Side-chain replacements in a nanobody against maltose O-acetyltransferase

The target, maltose O-acetyltransferase from Streptococcus mitis (possibly one domain of it), is: MISEYQKMIAGEVYRPSDPELRALAQASRQKQSAFNKEEDPLKWAEIIKDWFGSTGQNLYINPRLVVNYGVNIHLGENFYSNWNLTMLDVCPIRIGDNAMIGPNCQFLTPLHPLDPQERNSASLLLSEIISGLEEVSLSFLE

The starting nanobody is: QVQLQESGGGLVQAGGSLRLSCAASGNISSAYNIGWYRQAPGKEREFVAAIDFFDDTNYADSVKGRFTISRDNAKNTVYLQMNSLKPEDTAVYYCASVGSAYWGQGTQVTVSS

The two are predicted to dock like this:
């Protein structure tokens, strides 16, 4: 039996209201809020390392940061990003070593159709908007 | 790995100025993102200022408008210009490579009233 989490990261139809997914989203909102309020760059790195699926040792991400879950993000060594990074990690986002990302960049995974009842809900989170795309895509805004 | 060396500390009267230097050597590619931190006796270390790879700066509220961080890439050195110093600024000042958490040895700043 495939969990709703496994469906989500595989790009299949899933229910965002599933208790496991809600708990992951809530934990992500708490981490995201703490990160975006923090002034100390050492604490920025600590929050990310305790949150993202994997990272290298040397990383630097400027607030403001917007992600869906965080746990589906895998960063290589020496990752740098300037401000306003967006990573919509409904599906896994994998970035290799030595990436240097400018301001206002977006990494968008494909949004798969939600269960029709969930799709029509006014309470859907922005990060779970259904799209017609069926493959992972990455975009850079320079 | 990178080595960081602070200098420029000393004794100064309140209202005065000092400029601290953080010279990077060794693997300087690990010194793109440099921050200044300070620790007074009996207190936790606190963030002061940082400069990133693109020379964008960030300051703690307690030093905004008085301290300025800058970089001279030709000398692999980051500076902290401290103006309008107050007795509360008395501390050991450390520079750090914030992405990789490497620390310098520290330099004492003492502001007398």
């Amino acid at each position: 039996m495939i969990s709703e989490y496994q469906k989500m990261i595989a790009g299949e139809v899933y229910r965002p209201s599933d208790p496991e997914l809600r708990a992951l989203a809530q934990a992500s909102r708490q981490k995201q809020s703490a990160f975006n309020k923090e002034e100390d760059p050492l604490k920025w790195a600590e929050i990310i390392k305790d949150w993202f699926g994997s990272t290298g040792q040397n990383l630097y991400i400027n607030p403001r940061l917007v992600v869906n879950y965080g746990v589906n993000i895998h960063l290589g060594e020496n990752f740098y990003s300037n401000w306003n990074l967006t990573m919509l990690d409904v599906c896994p986002i994998r970035i290799g070593d030595n990436a240097m990302i400018g301001p206002n960049c977006q990494f968008l995974t494909p949004l798969h159709p939600l269960d029709p009842q969930e799709r029509n809900s006014a309470s859907l989170l922005l990060s779970e908007i259904i799209s017609g795309l069926e493959e992972v895509s990455l975009s850079f805004l320079e | 790995q990178v080595q960081l060396q602070e200098s420029g500390g000393g004794l100064v009267q309140a209202g005065g100025s000092l400029r601290l230097s953080c010279a990077a050597s060794g693997n300087i590619s690990s010194a793109y993102n440099i921050g200044w931190y300070r620790q007074a006796p009996g207190k936790e270390r606190e963030f002061v200022a940082a400069i990133d790879f693109f020379d964008d700066t960030n300051y703690a509220d307690s030093v905004k408008g008085r301290f300025t961080i800058s970089r001279d890439n030709a000398k692999n050195t980051v500076y902290l210009q401290m103006n309008s110093l107050k007795p509360e600024d008395t501390a050991v000042y450390y520079c750090a490579s914030v992405g990789s958490a490497y620390w310098g040895q520290g330099t004492q700043v003492t502001v007398s009233s």

The site spans the target's helical Pro41 and Leu42, strand residues Asn58, Leu59, Tyr60 and Tyr80, and loop residues including Asp40, Asn62, Asn82 and Trp83. The binder meets it with all three CDR loops and part of its framework. Numbering is sequential along each chain, not by an antibody scheme.

Every structure and binding outcome here is a computational prediction, not a measurement. Each candidate is built on and compared with the template, the best design so far. Replacements are always in the binder.

In CDR2, p.Tyr59Pro is predicted to tighten the binder's hold. Neither residue makes steady contact with the target. The binder's Phe53 also leaves target Tyr80, and its Gly99 loses a backbone hydrogen bond to target Leu59, so the contacts do not explain the gain. This candidate becomes the template.

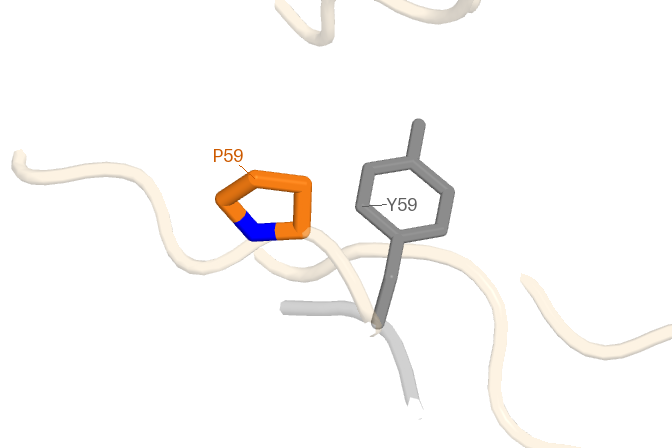
The p.Tyr59Pro replacement, with no target residue near enough to draw; close-ups show old side chains in gray, new ones in orange and target residues in blue. In every panel, a dashed line is a polar contact in that particular model; only those that persist from model to model count as bonds in the text.

For p.Asp52Tyr in CDR2, the predicted change in binding is a large decrease. The aspartate rests against target Tyr60 and Tyr80 and hydrogen-bonds to target Asn62 and Tyr80. With tyrosine, no reliable bound arrangement emerges. A bulky ring may not fit where the short carboxylate does.

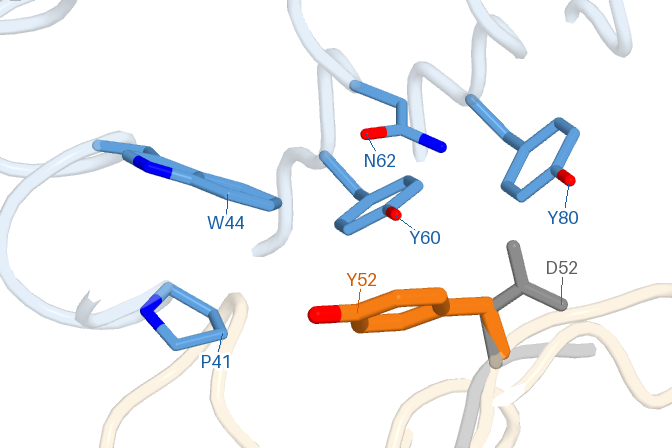
The p.Asp52Tyr replacement with target Tyr60, Asn62 and Tyr80.

Also in CDR2, p.Asp56Phe is roughly neutral for predicted binding. Aspartate hydrogen-bonds to target Asn82 and lies against target Trp83, while phenylalanine rests against both without the bond. Ring contact may offset the lost polar interaction. The template stays.

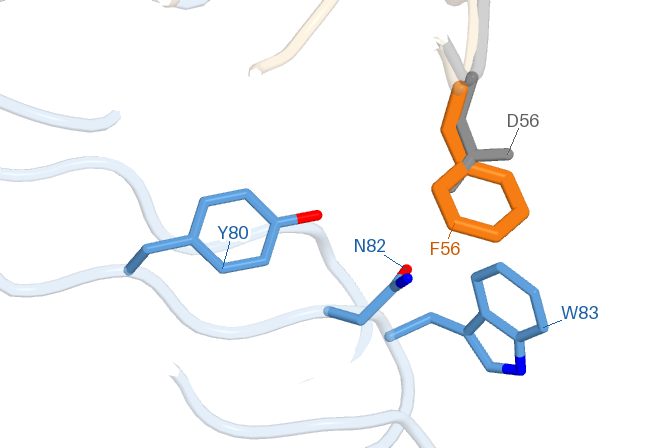
The p.Asp56Phe replacement with target Tyr80, Asn82 and Trp83.

In CDR3, p.Gly99Lys makes the modelled binder stick much less tightly. Glycine only brushes target Gln57, Asn58 and Leu59, whereas lysine lies against target Asn58 and Asn78. More contact need not help: the loop may depend on glycine's small size or backbone freedom.

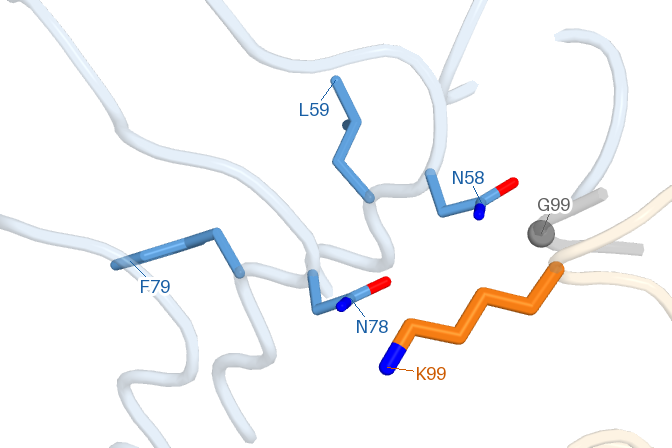
The p.Gly99Lys replacement with target Asn58, Leu59 and Asn78.

With p.Phe54Arg in CDR2 and p.Gly99Leu together, predicted engagement of the target wanes sharply. Phenylalanine's contacts with target Tyr80, Met100 and Val136 give way to an arginine that grazes target Asn82, Gly102 and Pro103. Leucine reaches target Tyr60, while the binder's Val98 leaves that ring and its Asp52 stops nestling against target Tyr80. Either replacement could be responsible.

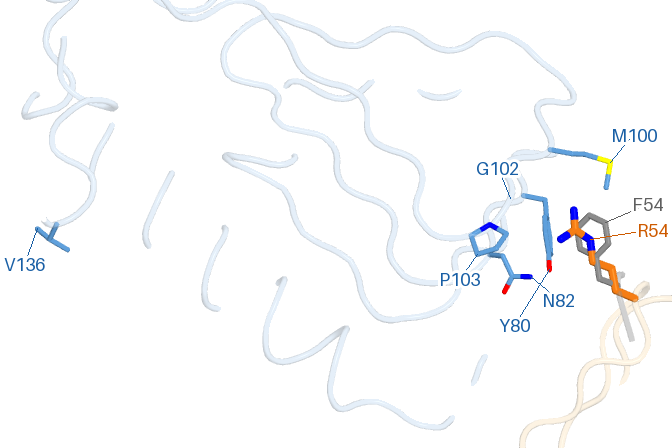
The p.Phe54Arg replacement with target Tyr80, Asn82, Met100 and Val136.

The pair p.Asn33Leu in CDR1 and p.Ser100Asn in CDR3 is expected to be detrimental to binding. Leucine keeps the contact with target Tyr60 and adds Pro41, while position 100 loses its light touch on target Asn58. The binder's Tyr32 gains contacts, but its Asp52 no longer sits snugly against target Tyr60 and Tyr80. That trade may be costly, though neither replacement is isolated.

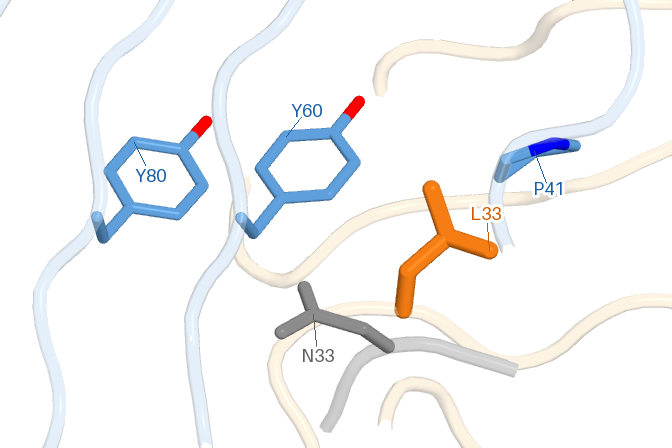
The p.Asn33Leu replacement with target Pro41, Tyr60 and Tyr80.

Together, p.Asp56Asn and p.Asn58Arg in CDR2 leave the predicted hold tighter. The new Asn56 keeps aspartate's interactions with target Asn82 and Trp83 and adds a hydrogen bond to target Tyr80. At binder position 58, asparagine scarcely reaches the target, but the longer arginine lies against target Trp44 and hydrogen-bonds to target Asn62. Either or both may help, and both enter the template.

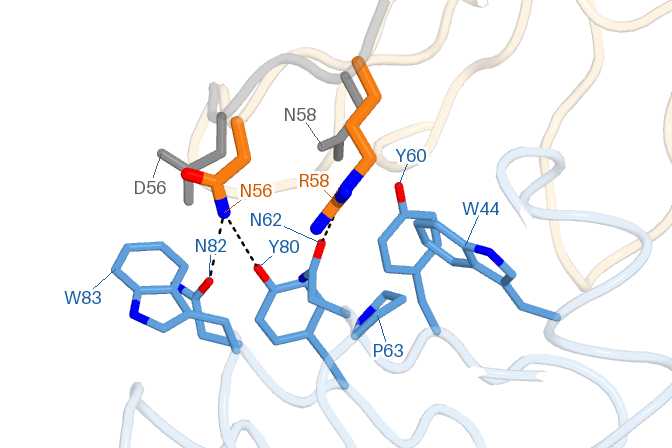
The p.Asp56Asn and p.Asn58Arg replacements with target Trp44, Asn62, Tyr80, Asn82 and Trp83.

For p.Phe54Leu, computed binding decreases. Leucine keeps the contact with target Tyr80 but misses Met100, and the binder's Arg58 loses its hydrogen bond to target Asn62. Phenylalanine's broad ring probably covers this nonpolar patch better than a smaller, branched chain.

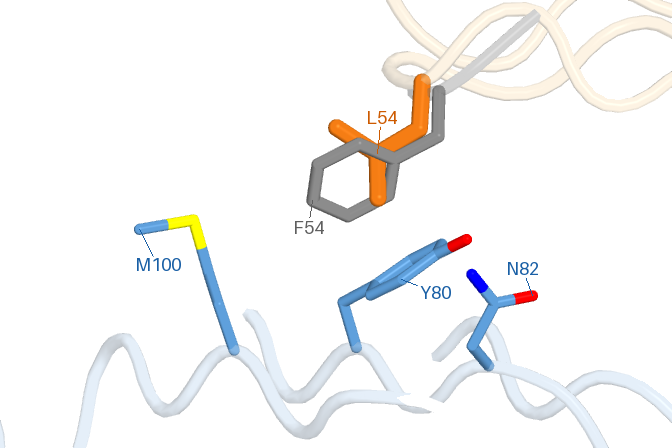
The p.Phe54Leu replacement with target Tyr80, Asn82 and Met100.

Combining p.Asp52Trp and p.Gly99Gln is strongly unfavorable for predicted binding. Tryptophan lies against target Asn62 but makes neither of aspartate's hydrogen bonds, and glutamine merely skims target Asn58 and Tyr60. The binder's Phe54 also leaves target Tyr80 and Met100. Crowding is plausible, but the blame cannot be divided.

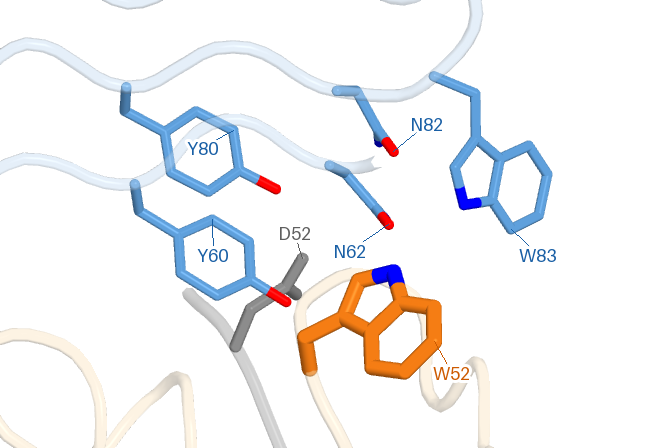
The p.Asp52Trp replacement with target Tyr60, Asn62 and Tyr80.

On its own, p.Asp52Val makes the modelled binder stick far less tightly. Valine retains only the contact with target Tyr60, and the binder's Asn56 loses its hydrogen bonds to target Tyr80 and Asn82. Since valine is compact, bulk alone cannot explain the losses at position 52. Aspartate's hydrogen bonding probably matters too.

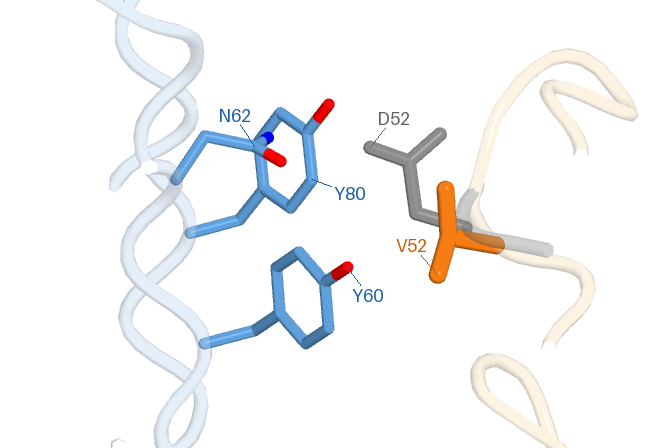
The p.Asp52Val replacement with target Tyr60, Asn62 and Tyr80.

With p.Ala50Gln in CDR2, predicted engagement falls steeply. Both residues rest against target Pro41, and glutamine adds a hydrogen bond to target Tyr60, while the binder's Asn56 loses its bond to target Tyr80. That exchange hardly explains so large a drop. Perhaps the space suits only a small side chain.

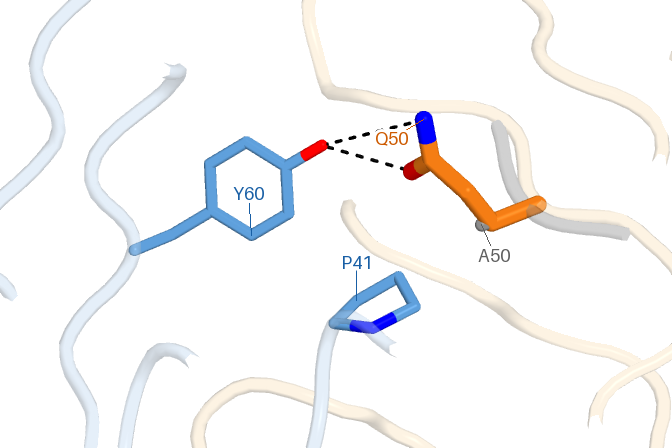
The p.Ala50Gln replacement with target Pro41 and Tyr60.

As far as modelled binding goes, p.Asn56Tyr is detrimental. Tyrosine stays against target Trp83 but gives up the hydrogen bonds to target Tyr80 and Asn82, and the binder's Phe54 leaves target Met100. Phenylalanine matched aspartate in an earlier template, so rings are not simply excluded, but this one seems a poor exchange for asparagine's bonds.

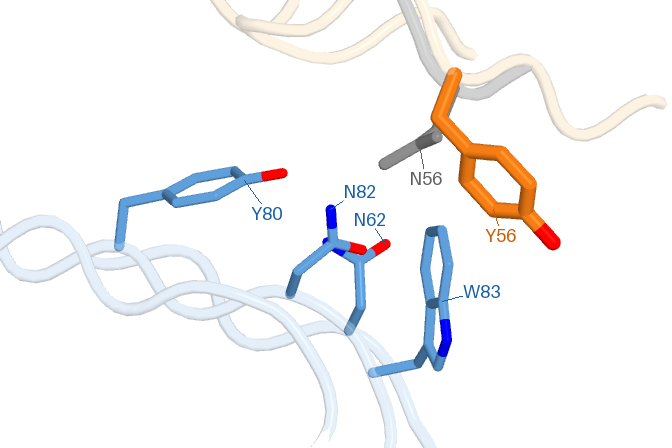
The p.Asn56Tyr replacement with target Tyr80, Asn82 and Trp83.

In CDR3, p.Val98Ile leaves the predicted hold about as it was. Both branched, nonpolar side chains sit against target Pro41, Leu42 and Tyr60, so the extra carbon appears to be tolerated. The binder's Arg58 loses its hydrogen bond to target Asn62 without evident cost. The template keeps valine.

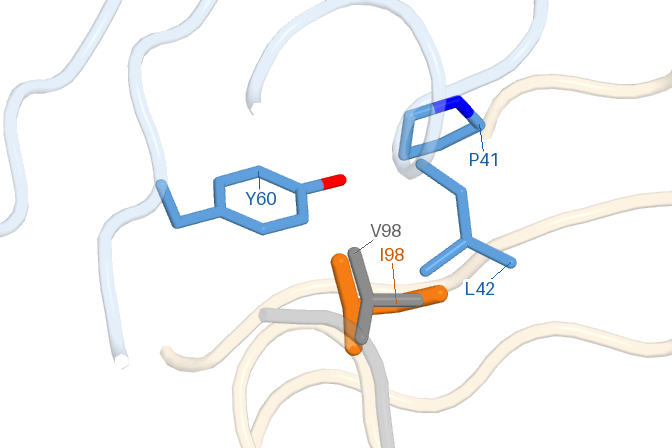
The p.Val98Ile replacement with target Pro41, Leu42 and Tyr60.

For p.Gly99Val, the computed change in binding is a decrease. Valine presses against target Asn58 and Tyr60, where glycine only skirts the surface. As with lysine, the added contact does not pay, again suggesting that this loop needs glycine's compactness or flexibility.

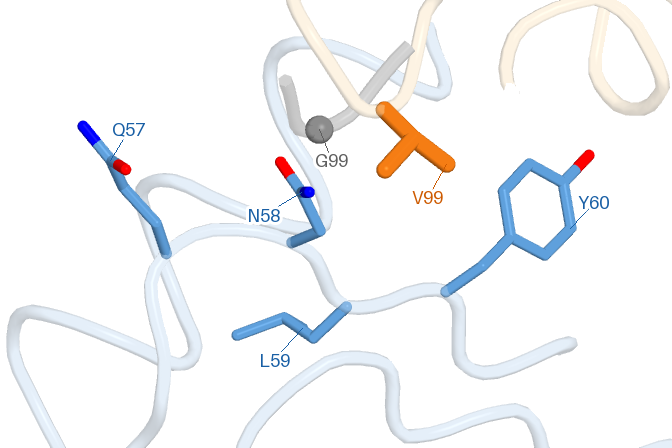
The p.Gly99Val replacement with target Asn58, Leu59 and Tyr60.

The replacement p.Asn56Ser is unfavorable for predicted binding. Asparagine reaches target Tyr80, Asn82 and Trp83, but serine makes no lasting contact, and the binder's Arg58 loses its bond to target Asn62. Serine is polar but probably too short.

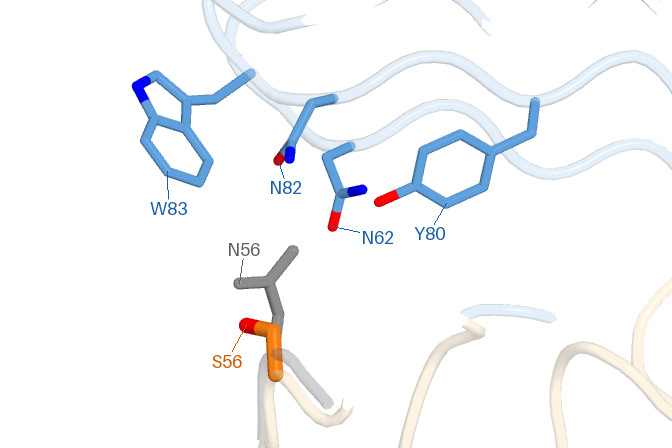
The p.Asn56Ser replacement with target Tyr80, Asn82 and Trp83.

In CDR1, p.Ser29Tyr makes the modelled binder stick more tightly. Serine has no steady contact, whereas tyrosine lies against target Asn78 and Asn98 and forms a hydrogen bond involving backbone with target Asn58. The binder's Gly99 and Ser100 gain backbone hydrogen bonds with target Leu59 and Asn58, respectively, although its Asn56 loses the bond to target Tyr80. The ring plausibly extends the interface and steadies CDR3. This replacement is kept.

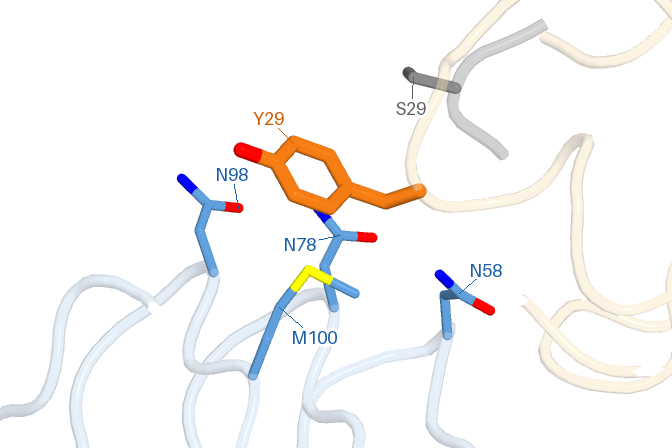
The p.Ser29Tyr replacement with target Asn58, Asn78 and Asn98, the old binder overlaid on the new pose.

The best design carries p.Ser29Tyr, p.Asp56Asn, p.Asn58Arg and p.Tyr59Pro. It is predicted to bind far better than the starting nanobody, with a confidently modelled interface. Its sequence is: QVQLQESGGGLVQAGGSLRLSCAASGNIYSAYNIGWYRQAPGKEREFVAAIDFFDNTRPADSVKGRFTISRDNAKNTVYLQMNSLKPEDTAVYYCASVGSAYWGQGTQVTVSS

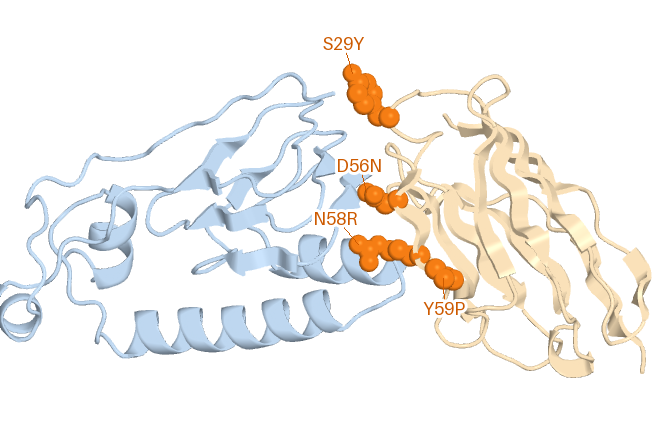
The final complex, with the target pale blue, the binder pale orange and side chains that differ from the start as orange spheres.

The predictions favor a binder with a short hydrogen-bonding Asp52 facing target Tyr60, Asn62 and Tyr80, and an aromatic Phe54 over target Tyr80 and Met100. They favor Asn56 and Arg58 as a pair, reaching target Asn82, Trp83, Trp44 and Asn62, and a Tyr29 ring against target Asn78 and Asn98. Pro59 is also favored, for reasons the contacts leave open.

Near target Pro41, the models prefer a small Ala50 and accept valine or isoleucine at binder position 98. Gly99 suits the close backbone approach to target Leu59. The binder's framework residues Tyr37, Phe47 and Trp103 cover target Glu39 through Leu42, though their importance is untested.

The predictions argue against bulky or nonpolar replacements for the binder's Asp52, a side chain at 99, glutamine at 50, leucine at 54, and serine or tyrosine in place of Asn56. In these models, new contacts help most where the binder previously fell short of the target, and seldom where it already fits closely.